The starting design was a 63-residue minibinder with three helices, and it had no well-defined position on its target, a bacterial 4-hydroxybenzoate synthetase. All structures and outcomes here are computed predictions, not measurements.

Target sequence: MTIQPGSLQLPDSKHDYHVLGELILEELSPLQRILLVADGTLTKLLEISLDERIQIVKLLEDVFPAPSPIEVLELDAGQEIIERKILLQGKLSGRNWLYADSIIVLNRLEKNFQDKLLNSHEPIGKLWIAHKTETYKEIITARREPAHDLGVHFQIGPQKILLSRTYRVFCQRVPIMMITEKFPEQYFKSDLR

Starting binder: MLTEREERLARYAEEFVRYYRKKLGLKSFDEYVRYFEALPHSERFFENFLEGLKLYFKYLARR

A model of the two together, with the target as the first chain:
């Protein structure tokens, strides 16, 4: 006897799979989804979610020539950028929760903001908020990727997987910044409770 | 032995040199300095550019 399979179970028309780049959001925990789509300040988000103060560990922050064209930023090689690499670290636990790498196109910022950035030791995010610039953010990609050299910061092997997103920031329709944020895929999997 | 910052500067310079050698045919330290010194730049940019180039030509360029 051959059982003819009935039609495949029809997709439930009320269930949409939401995709961010290469990631399927339903495969992620609620906190992972929030971190990957959030527009707000990740430091405060993490502090509330983890019930722990977060500090910034600066791995690199300086002015460099763009080493090659950066198409996402419509930027030619040799143009002036700020590269900032930071860790968001639990102040009490000492645990590194998230890595962020920002490329900022210096000469596209308002002149006063450029001067503050070049002459200040304040974190760029803090100066950004104080300047109250209207911005638009666009996700470029989100994916899983090997940790490679970043694994040391999370005490994981280089083959372990990070969740990553990259977005760019516009001011007055011009791309001014590209930000990549990464964390181990094992992080933030517990419920928010 | 290079610090983490010095290593990053040298690696940026390596990528930069590879790009401009191909694009403009620049080869020597002095050629890169002359070309980019003439362009508008901040003081901090040029200091980092010079340091990176020096480190690249000292430690990473073909020997």

## Variant 1: Y20V

The predicted effect of Y20V on binding, judged against the starting design, was a reduction. The mutation replaced a large aromatic side chain in the binder's first helix with a small, branched one. Neither version docked reliably, so contacts could not explain the loss.

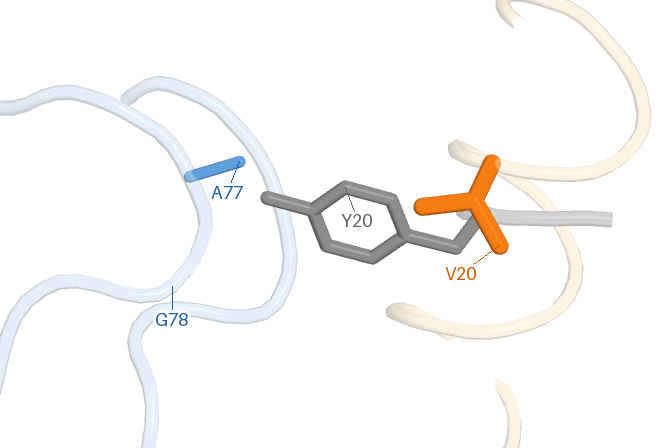
Y20V near target A77 and G78, with the old side chain in gray, the new one in orange and target residues in blue. Dashes in these pictures mark polar contacts in a single prediction; the text counts only contacts that most of the models share.

## Variant 2: E15I and F45V

With E15I and F45V, predicted binding held about steady. The binder lost a negative charge in helix 1 and an aromatic ring in helix 3, and its placement remained uncertain. The starting sequence stayed on as the working design.

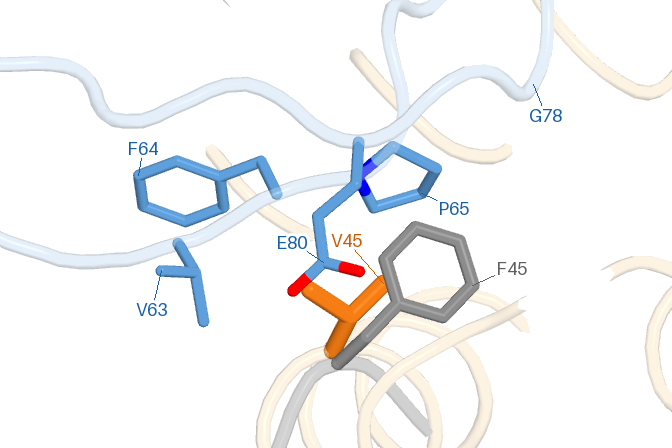
F45V with target V63, F64, P65, G78 and E80.

## Variant 3: R5E and F45D

The computed result for R5E and F45D was weaker binding. Both added acidic side chains, reversing a charge in helix 1 and replacing a hydrophobic ring in helix 3. Without a dependable pose, the cause stayed unclear.

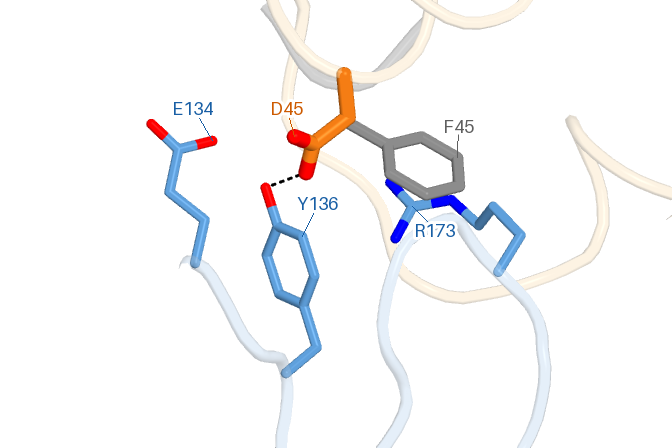
F45D with target E134, Y136 and R173, the old binder laid onto the new pose.

## Variant 4: Y32F and F45A

Against the working design, the Y32F and F45A variant ranked about equally for predicted binding. It removed a hydroxyl from helix 2 and a ring from helix 3. The binder still found no settled position, and neither mutation was kept.

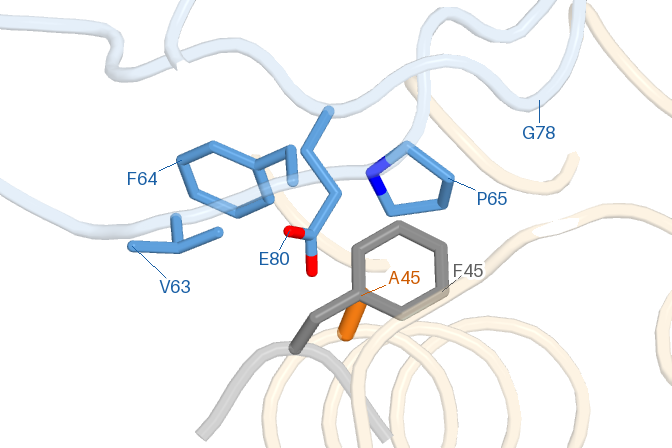
F45A with target V63, F64, P65, G78 and E80.

## Variant 5: F16D and Y20L

Together, F16D and Y20L reduced predicted binding. Helix 1 gave up two aromatic rings, one for a charged group that tends to suit helices poorly. That may have mattered, but the pose was too uncertain to tell.

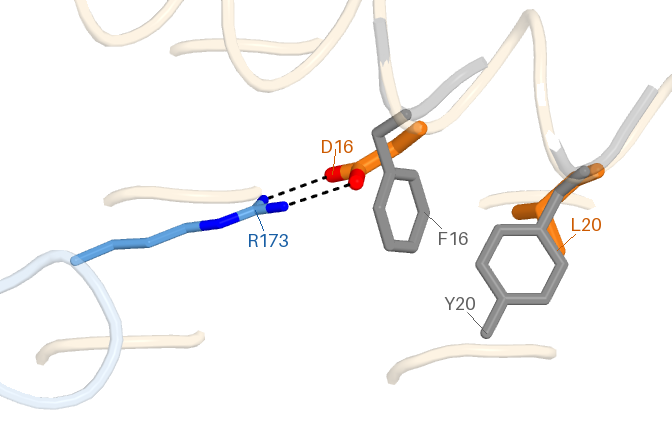
F16D and Y20L with target R173, the old binder laid onto the new pose.

## Variant 6: Y12L and Y19M

With Y12L and Y19M, modelled binding deteriorated. Both helix 1 positions stayed hydrophobic but lost their rings and hydrogen-bonding hydroxyls. Again, there were no trustworthy contacts to compare.

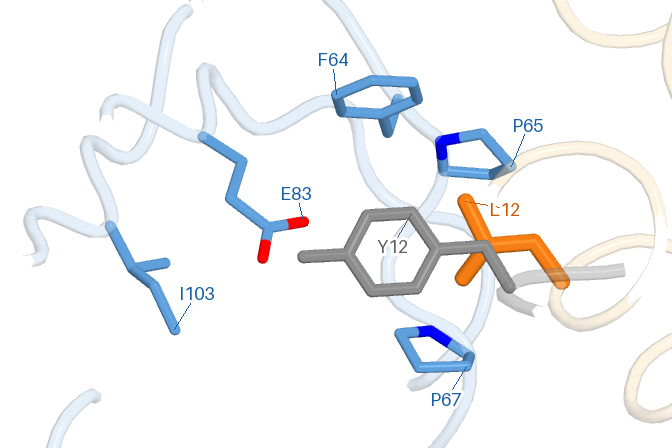
Y12L with target F64, P65, P67, E83 and I103.

## Variant 7: Y12F and F45H

Weaker binding was computed for Y12F and F45H. Binder position 12 lost its hydroxyl, while position 45 took a smaller, more polar ring. The docking stayed unresolved and offered no explanation.

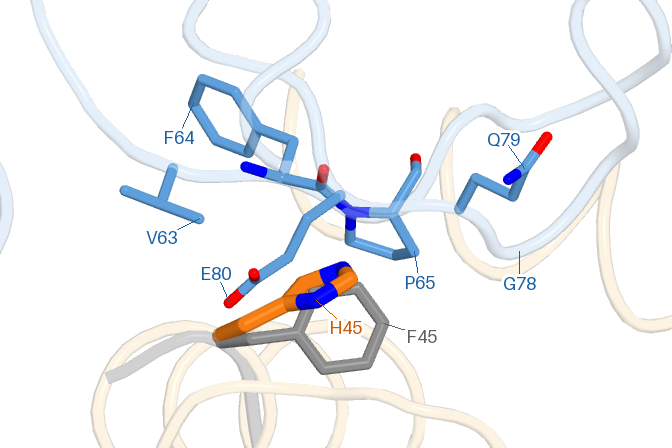
F45H with target V63 to P65 and G78 to E80.

## Variant 8: K22E

Compared with the working design, K22E ranked higher for predicted binding and was carried forward. The binder now had a well-defined pose, although its new E22, in helix 1, made no consistent contact with the target. Reversing the charge may have helped indirectly, through the helix itself or longer-range electrostatics.

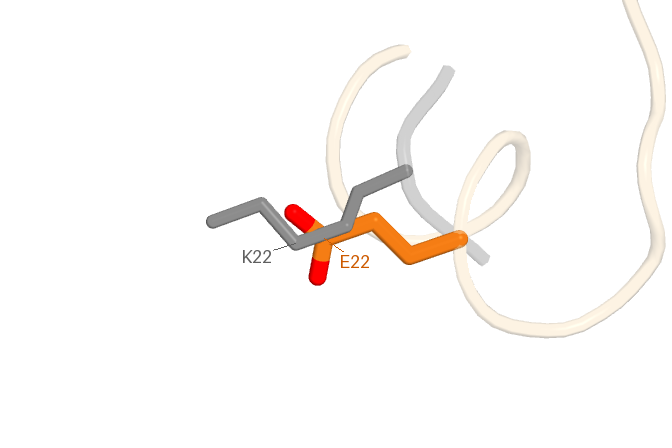
K22E, with no target residue close enough to be drawn.

## Variant 9: Y12R and E15D

The predicted effect of Y12R and E15D was a large reduction in binding. In the working design's first helix, Y12 lay against target F64, P67 and E83 and hydrogen-bonded to E83, while binder E15 rested on target P67.

After the mutations, the defined pose was gone. Arginine could in principle pair with a glutamate, but probably could not replace a flat ring against phenylalanine and proline. The shorter aspartate may also have contributed.

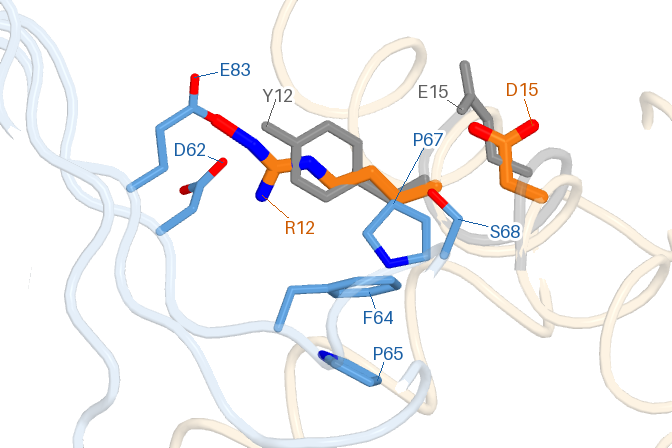
Y12R and E15D with target D62, F64, P65, P67, S68 and E83.

## Variant 10: Y20S and N48I

With Y20S and N48I, predicted binding fell. Binder Y20 had touched target A77 and hydrogen-bonded to its backbone. Binder N48, in helix 3, had hydrogen-bonded to target D62 and the backbone of V63.

The variant could no longer be placed reliably. Serine was probably too short to reach, and isoleucine's side chain cannot form hydrogen bonds, so either could have been responsible.

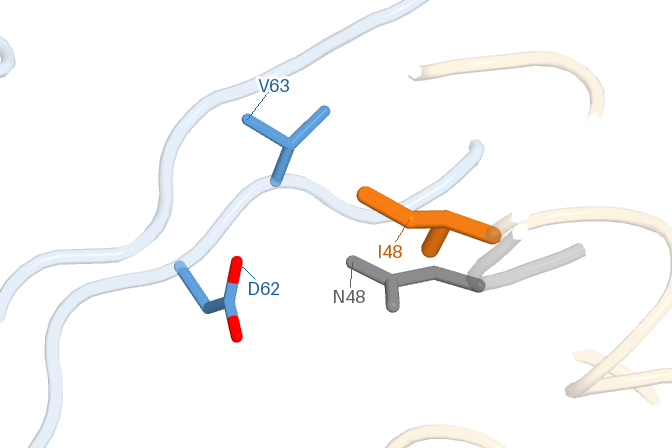
N48I with target D62 and V63.

## Variant 11: A10L and E15L

Tighter binding was computed for A10L and E15L, and both helix 1 mutations joined the working design. Position 10 had no lasting target contact before or after. L15 sat against target P67 as the glutamate had, and the gain came despite a lost salt bridge between binder R5 and target D62.

Leucine plausibly suited proline's nonpolar ring better, though L10 might also have helped within the binder.

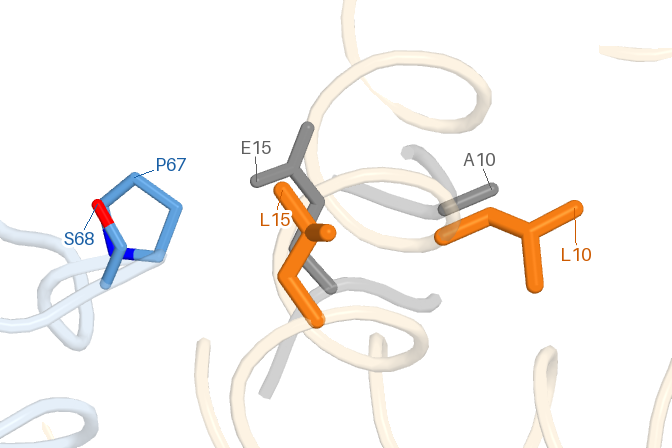
E15L and A10L with target P67 and S68.

## Variant 12: F36L and F45A

Against the working design, the F36L and F45A variant ranked far lower for predicted binding. Binder F45 had spanned target V63, F64, P65 and E80, and alanine no longer reached P65. In helix 2, position 36 shifted from target G78 to P65.

Binder F16 also lost its contacts with target P65, P67 and A77. Binder R8 gained a salt bridge to target E83 but came near the like-charged K85. Removing both rings seems to have unsettled the wider interface.

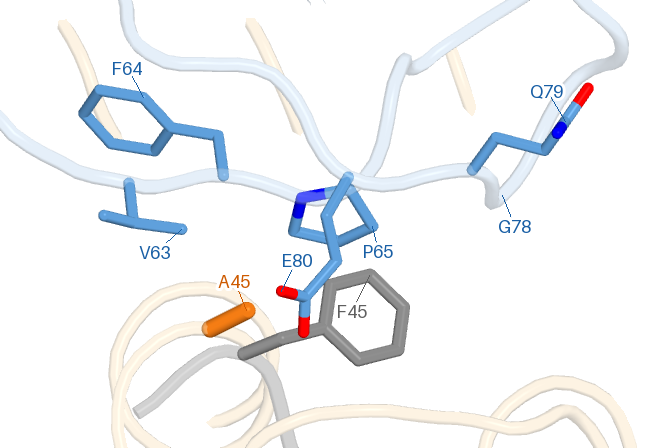
F45A with target V63 to P65 and G78 to E80.

## Variant 13: R8Q and Y20L

R8Q and Y20L sharply reduced predicted binding. In helix 1, Q8 kept the arginine's packing against target L60 and F64 and added hydrogen bonds to E83 and K85. L20, with no hydroxyl, lost the bond to the backbone of target A77.

Nearby, binder Y19 lost its hydrogen bond to target D76, and binder K23 lost its salt bridge to the same residue. The new contacts, including a restored bridge from binder R5 to target D62, apparently could not offset a looser hold on this target loop.

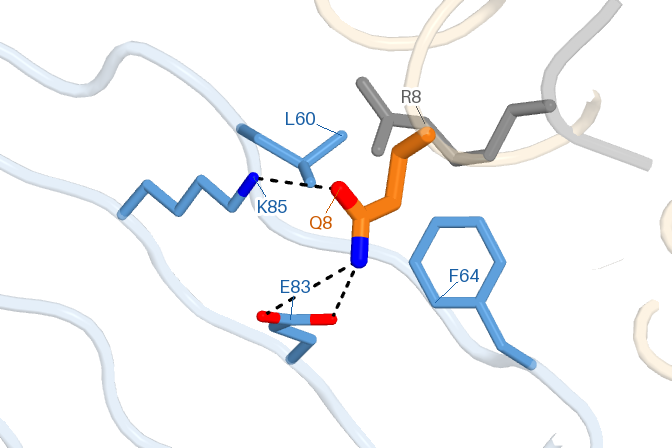
R8Q with target L60, F64, E83 and K85.

## Variant 14: E31D and F45A

With E31D and F45A, modelled binding deteriorated badly. Position 31, in helix 2, had no persistent target contact in either form. A45 retained only target E80, losing V63, F64 and P65, and binder F16 and Y19 lost contacts too.

Binder F36, L39 and N48 picked up new packing without rescuing the result. The missing ring was the likelier cause, although the mutations were not tested separately.

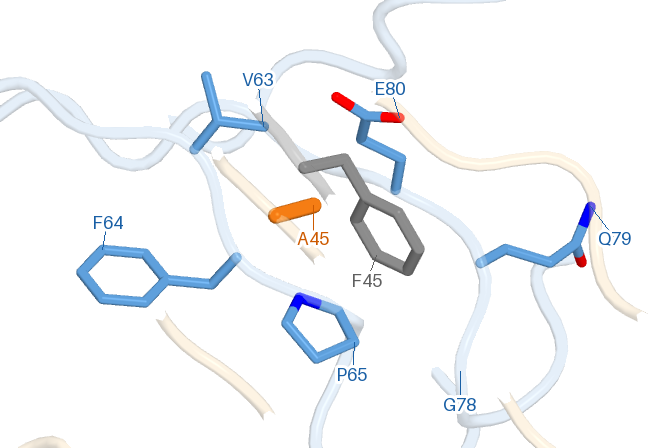
F45A with target V63, F64, P65, G78, Q79 and E80.

## Variant 15: R5I and F45I

Much weaker binding was computed for R5I and F45I. Binder R5 had only grazed target D62, whereas F45 had covered the patch around target F64 and P65. The variant had no reliable pose, suggesting that hydrophobicity alone was not enough at position 45, though R5I could have shared the blame.

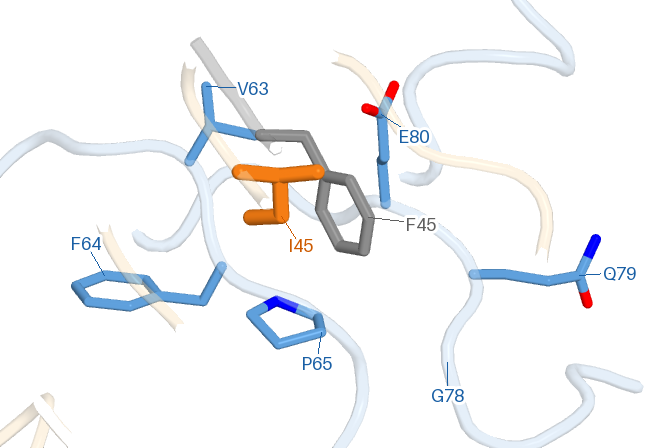
F45I with target V63 to P65 and G78 to E80.

## Variant 16: E43A and F45Y

Compared with the working design, the E43A and F45Y variant ranked higher for predicted binding, and both helix 3 mutations were kept. Position 43 made no stable target contact either way.

Y45 gave up target V63 but stayed against F64, P65 and E80. It also reached target G78 and hydrogen-bonded to its backbone. Keeping the ring while adding a hydroxyl plausibly explained the gain, although alanine at position 43 may have stabilized the helix.

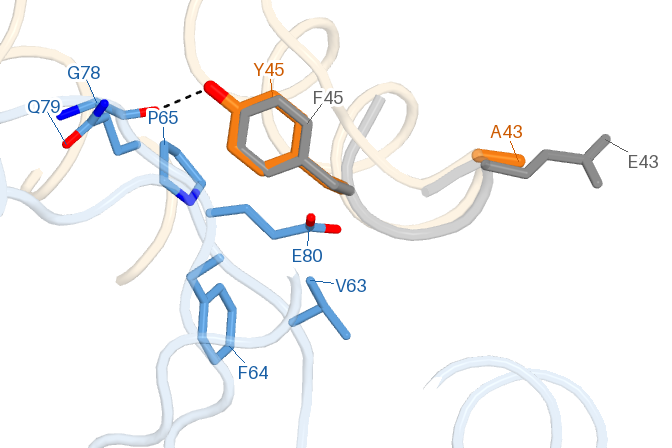
F45Y and E43A with target V63 to P65 and G78 to E80.

## The final design

The best design carried A10L, E15L, K22E, E43A and F45Y. It ranked far above the start for predicted binding, and its interface was modelled with confidence.

Final binder: MLTEREERLLRYAELFVRYYREKLGLKSFDEYVRYFEALPHSARYFENFLEGLKLYFKYLARR

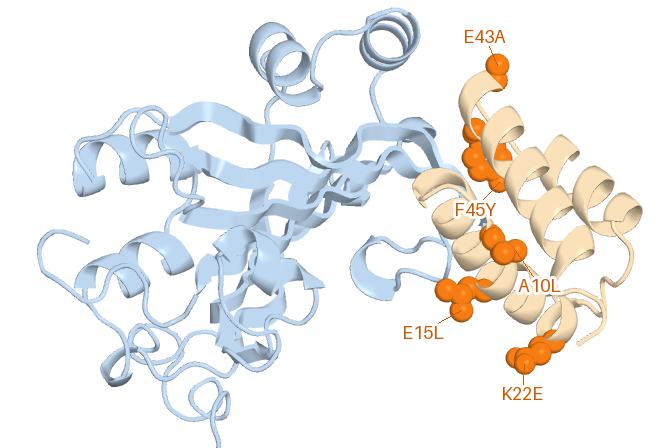
The final complex, with the target in pale blue, the binder in pale orange and side chains that differ from the start as orange spheres.

## What this target wants

The predictions favored aromatic and nonpolar side chains over the target's F64, P65 and P67. Binder L9, Y12, L15 and F16 covered this patch from helix 1, and Y45 and F49 from helix 3. Alongside them, binder R8 lay against target L60 and F64, and binder F36 against target G78.

They also favored tyrosine where a ring could pack and hydrogen-bond at once: binder Y12 to target E83, Y19 to D76, and Y20 and Y45 to the backbones of A77 and G78. Polar partners completed the interface, with salt bridges from binder K23 and R44 to target D76 and D62, and hydrogen bonds from binder S42 and N48 to target E80 and the V63 backbone.

The main thing to avoid was giving up these rings. Every variant that replaced binder Y12 or Y20 had weaker predicted binding, though only Y20V was tested alone. Small or branched residues at position 45 were tolerated while the pose was uncertain, but accompanied large losses once it was defined. Outside the direct contacts, the predictions favored glutamate over lysine at binder position 22.